A nanobody against the flagellar protein FlgN

The surface of Myxococcota FlgN that this nanobody covers is almost entirely helical. It mixes leucines, valines and alanines with polar and charged side chains, offering both nonpolar surface to bury and partners for hydrogen bonds. All structures and effects described here are predictions from modelling, and none has been tested by experiment.

Target sequence: MNAEELVRTMRAALESEREAIRRLDREGVTQAAATKEQILTRVHDAPASERPALVAALSDLKIELRQNLLLLAHARDYLREAIELCHPSGRGRLEAKV

Starting nanobody: QVQLVESGGGSVQPGGSLRLSCVVSGYLFDYYSVGWFRQVPGKGLEWVSGINRILGLTYYADSVKGRFTISQDNAKNTVYLQMNSLKPEDTAMYYCAANFVTVPFNPDRAYWGKGTQVTVSS

The predicted pose of the binder on its target:
């Protein structure tokens, strides 16, 4: 994956996420999150010689990532299960895979 | 890949203090939330505290609010849990976990440390 492909695929995922948030679509938000995680995994696995360009490309997208996180935070009452909260939703404790 | 290493656990008397550290290795650390969890043997995992690194927001379980403080040092890629006024019920194995900040928290998709033991007893 090169930097151009990274920017294109991440931006597409962020746009899909924004549309899902606007529709209050919990499954769409979850799918976009999985796509973004897959992209980050490909950056982690990239050859060391290619990583600086990929990291720079992600840095250029940080504003869009932050904007989507803020939209999720504002929608949290409806999308509670789809938003990562460091505070439990009131269902009890998580079971950890250790 | 992301790896987490906890440290700072130990034994302390009730009312004492400890500071836990979670060193996160790897790059892209700015894009992860970090949380502290604890587990008593034979019990489920309990969420303790968390920090959203992009928004700069911190969160606490009611049981530790006012006694524990989560903080970070971005230059060291480290998240701290300052634990004051420790009680016997705070005795547990403490884990830090990291998840990409724009995804729902999912234990199967989170990176976990190996844990550090905290024991509060007379």
């Amino acid at each position: 994956m090169n930097a151009e492909e990274l920017v294109r695929t991440m931006r597409a995922a962020l746009e899909s996420e924004r549309e899902a948030i606007r529709r209050l679509d919990r499954e769409g938000v979850t799918q976009a999150a999985a796509t973004k995680e897959q992209i980050l995994t490909r950056v982690h696995d990239a050859p060391a010689s290619e990583r600086p360009a990929l990291v720079a490309a992600l840095s250029d997208l940080k504003i869009e990532l932050r904007q989507n996180l803020l939209l999720l935070a504002h929608a949290r009452d409806y999308l509670r299960e789809a938003i990562e909260l460091c505070h439990p939703s009131g269902r009890g404790r998580l079971e950890a895979k250790v | 890949q992301v790896q987490l290493v906890e440290s700072g656990g130990g034994s302390v008397q009730p009312g004492g203090s400890l500071r836990l550290s979670c060193v996160v290795s790897g790059y892209l650390f700015d894009y992860y939330s970090v949380g502290w969890f604890r587990q008593v043997p034979g019990k489920g995992l309990e969420w303790v505290s968390g920090i959203n690194r992009i928004l700069g927001l911190t969160y606490y379980a009611d049981s530790v609010k006012g006694r524990f403080t989560i903080s970070q040092d971005n230059a060291k890629n480290t998240v701290y849990l300052q634990m004051n006024s420790l009680k016997p019920e705070d005795t547990a194995m403490y884990y830090c976990a990291a998840n990409f900040v724009t995804v729902p928290f999912n234990p199967d998709r989170a990176y976990w440390g190996k844990g550090t033991q905290v024991t509060v007893s007379s």

Residues are numbered sequentially along each chain, not by an antibody scheme. Every mutation is in the binder, and each mutant is compared with the current lead, initially the starting nanobody, which has no reliably modelled binding mode.

With S33->G in CDR1, predicted binding is unchanged. Removing the small polar side chain leaves the binder's placement as uncertain as before, and the serine stays.

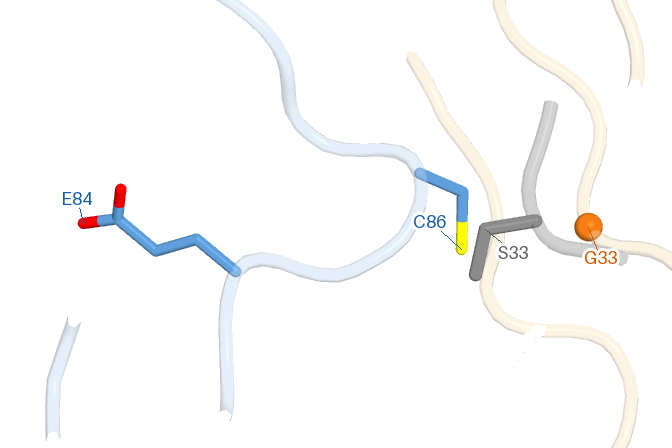
S33->G near target E84 and C86, with the old side chain gray, the new one orange and target residues blue. The close-ups each come from a single predicted structure, whose polar contacts are dashed; some don't hold up in repeat predictions, and the text doesn't count them.

P104->R in CDR3 is predicted to be neutral. Exchanging a rigid ring for a flexible, positive side chain produces no convincing complex, so it is not adopted.

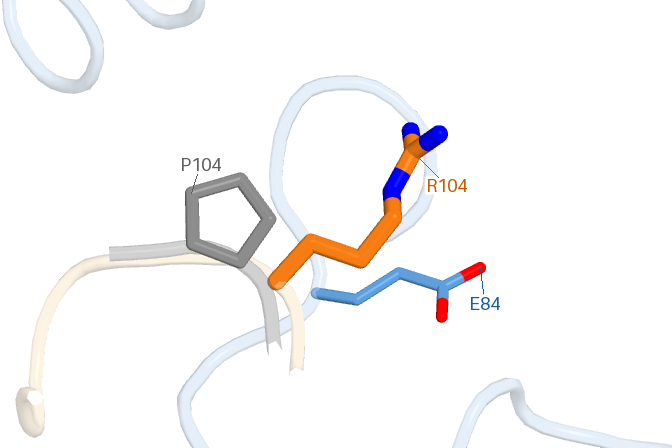
P104->R near target E84, with the old binder superimposed on the new pose.

T102->P, also in CDR3, gives a predicted loss. Proline restricts the backbone and removes its amide hydrogen, but with neither version docked reliably, no contact can be blamed.

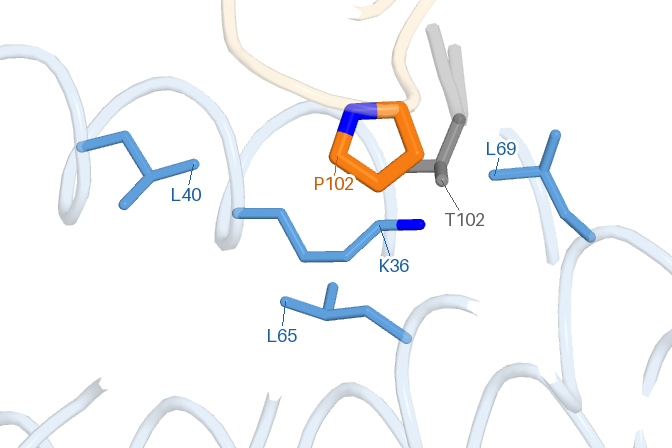
T102->P with target K36, L40, L65 and L69.

I54->L in CDR2 is predicted to stabilize the complex greatly. A defined binding mode appears, in which the leucine lies against target L65, R66 and L69 and its backbone hydrogen-bonds to R66. The two isomers are similarly hydrophobic, so shape is the likely cause: leucine branches farther from the backbone and may fit this helix better. This mutant becomes the current lead.

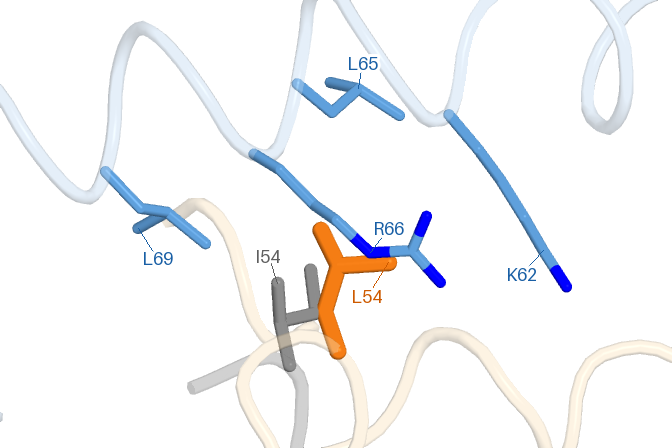
I54->L with target K62, L65, R66 and L69.

Y32->F in CDR1 improves predicted binding and is kept. The tyrosine only grazes target H44, and the phenylalanine has no persistent contact. The binder shifts, however, so that its W47 hydrogen-bonds to the backbone of target C86 and rests on H87, while its F105 forms a backbone hydrogen bond with target E84. The benefit of dropping the hydroxyl therefore seems indirect.

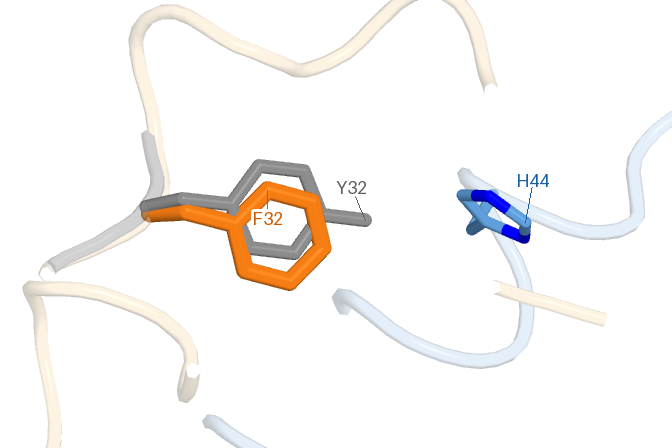
Y32->F beside target H44.

With L28->I in CDR1, predicted affinity is higher. Isoleucine retains the leucine's contacts with target V43 and H44 and also reaches L58, suggesting a fuller fit to this largely nonpolar patch. The binder moves again: its S25 and F32 engage target H44 and its P104 meets target L72, while W47 lets go of target C86, H87 and P88. The current lead now carries I28, F32 and L54.

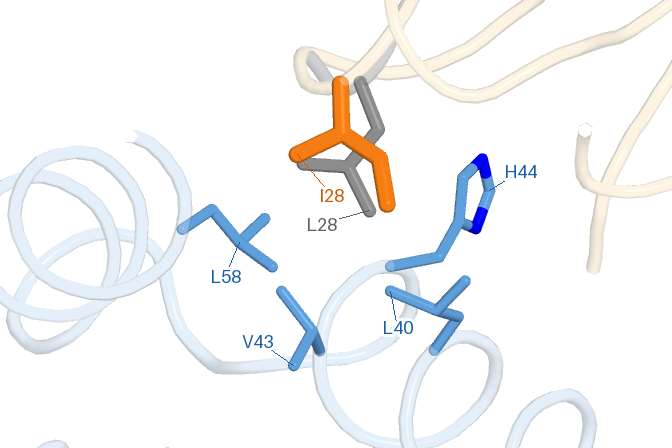
L28->I with target L40, V43, H44 and L58.

V103->L in CDR3 reduces predicted binding. The longer side chain keeps the valine's contact with target A33 and adds L72, but binder P104 loses L72 and binder F32 loses target H44. The extra reach may come at the expense of other packing, and valine is retained.

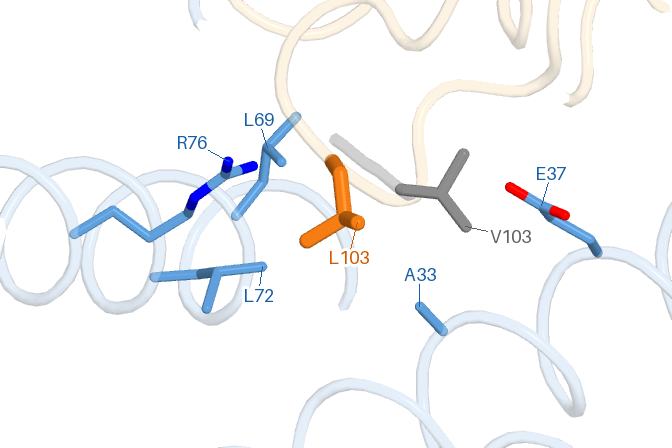
V103->L with target A33, E37, L69, L72 and R76.

F105->P in CDR3 is predicted to be strongly deleterious. Although the phenylalanine merely brushes target R76, the mutant can no longer be placed reliably. So marginal a contact hardly explains this, and proline may instead distort the loop in this sequence context.

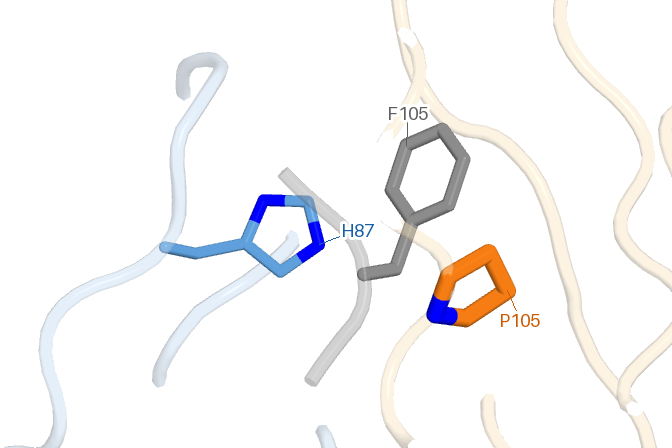
F105->P near target H87.

R109->F in CDR3 brings a large predicted loss. The arginine forms a salt bridge with target E37, whereas the phenylalanine finds no lasting partner. As the binder shifts, its F100 gains target H44, but its S25 and F32 lose that residue. Removing the charge pair plausibly unsettles the wider interface.

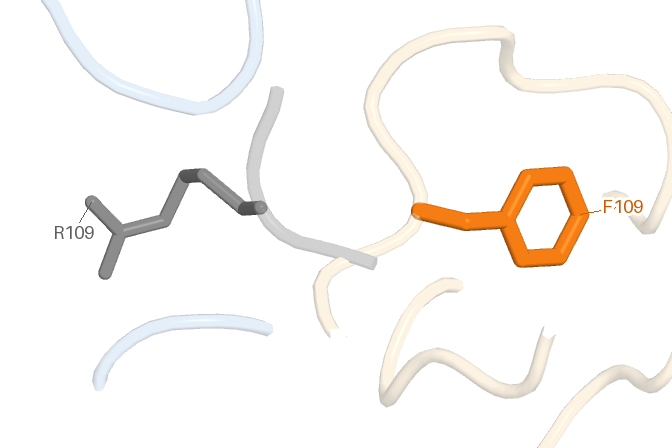
R109->F, with the old binder superimposed on the new pose and no target residue close enough to draw.

N52->D in CDR2 is predicted to destabilize the complex severely. The asparagine sits at the edge of target L69, and with aspartate the defined binding mode disappears. As the two are nearly the same size, the cause may be a charge beside nonpolar surface or the loss of a hydrogen-bond donor that supports the loop.

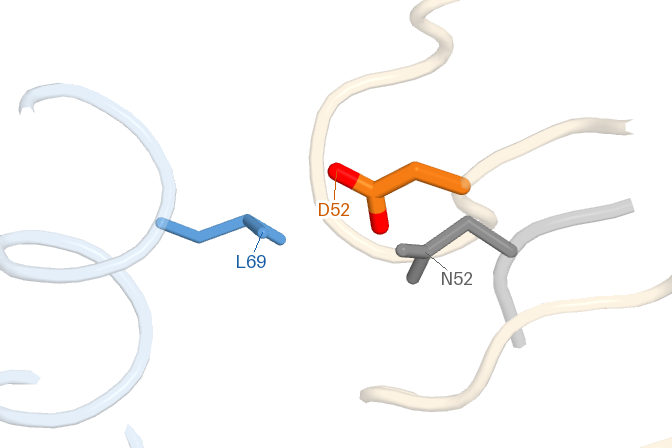
N52->D beside target L69.

L57->E in CDR2 leaves predicted binding essentially unchanged. Neither side chain holds on to the target. Binder Y59 and F105 pick up target K97 and V98, respectively, to no net advantage, so leucine stays.

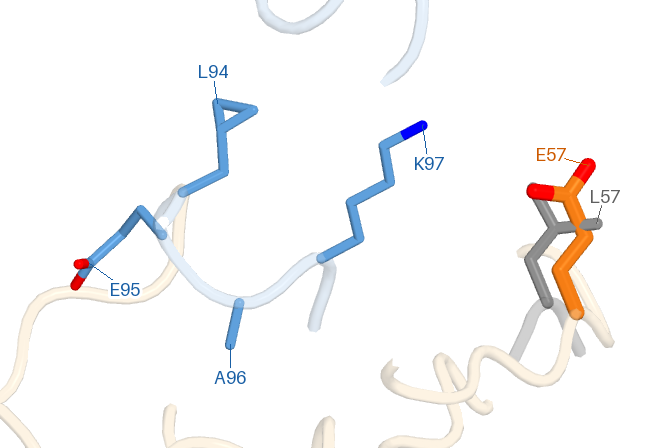
L57->E with target L94, E95, A96 and K97.

For Y111->E in CDR3, predicted affinity is lower. The tyrosine's light touch on target T41 vanishes and binder F32 leaves target H44, while binder W47 returns to target C86, H87 and P88. The aromatic ring may help position the binder in a way that glutamate cannot.

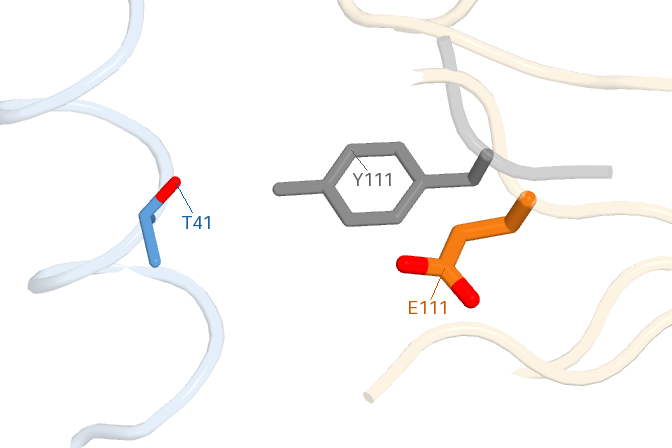
Y111->E near target T41.

L57->K in CDR2 sharply reduces predicted binding. Lysine, like leucine, makes no sustained contact, but the binder shifts: its Y59 meets target K97, its V101 meets target L69, and its F32 loses target H44. Since glutamate is tolerated here, the positive charge may be at fault, though the contacts do not establish this.

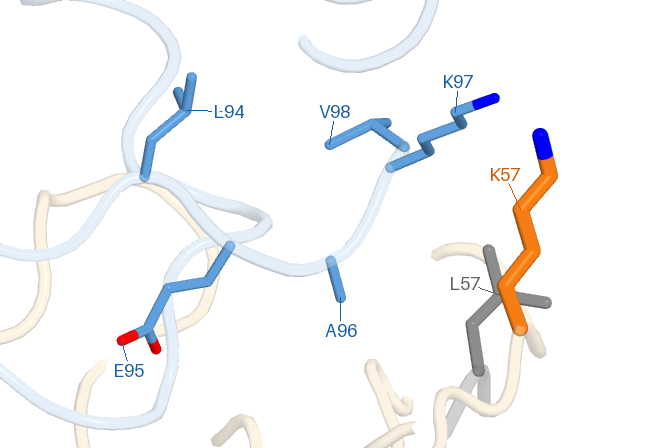
L57->K with target L94, E95, A96, K97 and V98.

F100->R in CDR3 is predicted to be highly deleterious. The phenylalanine lies against target L40 and T41, and with arginine no dependable complex remains. This site probably needs a nonpolar ring and cannot comfortably bury a charge.

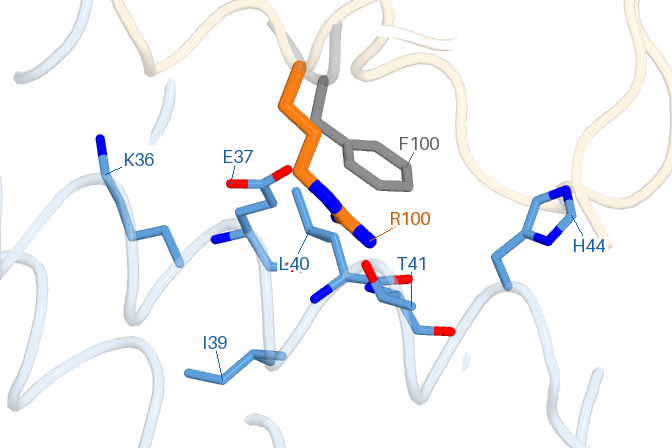
F100->R superimposed on the earlier design's pose, with target K36, E37, I39, L40, T41 and H44.

Combining Y31->F in CDR1 with V103->L, P104->V and F105->P in CDR3 yields a predicted gain, and all four are carried forward. F31 gives up the tyrosine's hydrogen bond to the backbone of target L58 but still lies against L58, K62 and L65. In a shifted pose, position 103 moves from target A33 to L69, L72, A73 and R76. Positions 104 and 105, formerly near target R76, disengage. Binder N99 and the F100 backbone now hydrogen-bond to target E37, F100 reaches target H44, and binder T102 releases target K36.

No single mutation can take the credit. V103->L and F105->P are each predicted to be deleterious alone, so their effects appear to depend on the accompanying changes, perhaps through a reshaped loop.

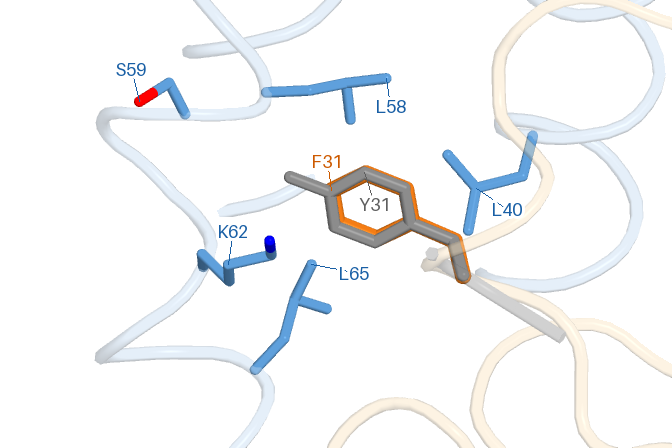
Y31->F with target L40, L58, S59, K62 and L65.

R53->I in CDR2 is predicted to be beneficial and joins the current lead. Neither residue touches the target consistently, but binder Y59 gains target R76 while binder V101 loses target L65. The contacts give no clear explanation, although removing a positive charge from a loop facing target K62 and R66 could ease repulsion.

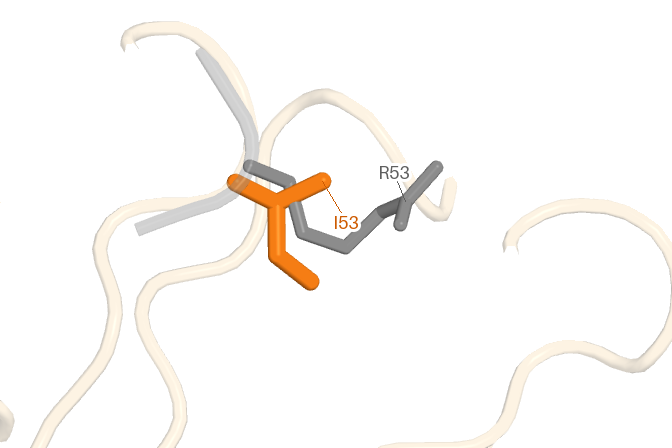
R53->I, with no target residue close enough to draw.

With Y59->H in CDR2, predicted affinity is about the same. The smaller ring only skims target R76, against which the tyrosine packs, so that contact seems to contribute little. Tyrosine is retained.

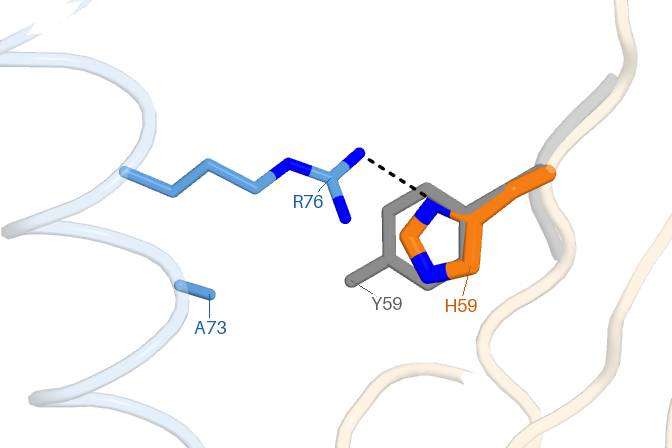
Y59->H with target A73 and R76.

The best design overall carries L28->I, Y31->F, Y32->F, R53->I, I54->L, V103->L, P104->V and F105->P. Its interface is confidently modelled, and its predicted binding is greatly improved over the start.

Final nanobody: QVQLVESGGGSVQPGGSLRLSCVVSGYIFDFFSVGWFRQVPGKGLEWVSGINILLGLTYYADSVKGRFTISQDNAKNTVYLQMNSLKPEDTAMYYCAANFVTLVPNPDRAYWGKGTQVTVSS

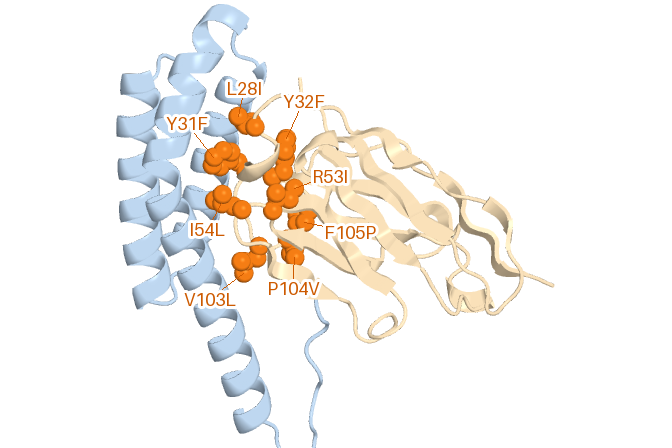
The final complex, with the target pale blue, the binder pale orange and side chains that differ from the start as orange spheres.

For this target, the predictions favor well-shaped nonpolar side chains across the helices. Binder position 54 prefers leucine to isoleucine against target K62, L65, R66 and L69, with binder L55 extending the patch to L70. Position 28 prefers the reverse against target V43, H44 and L58. Aromatic binder residues fill out the interface: Y27 and F32 at target H44, F31 at L58 and L65, and F100 at L40 and T41. Binder L103 covers target L72 and A73, but is favored only with its accompanying mutations.

Polar contacts border this packing. Binder D30 pairs with target K62, while binder S25, N99 and Y111 hydrogen-bond to target H44, E37 and T41, respectively. The predictions argue against aspartate at binder position 52, lysine at 57, arginine at 100, glutamate at 111, phenylalanine in place of R109, and proline introduced alone at 102 or 105. They also favor F32 over tyrosine and I53 over arginine, both apparently through indirect effects, so residues with little or no target contact deserve care too.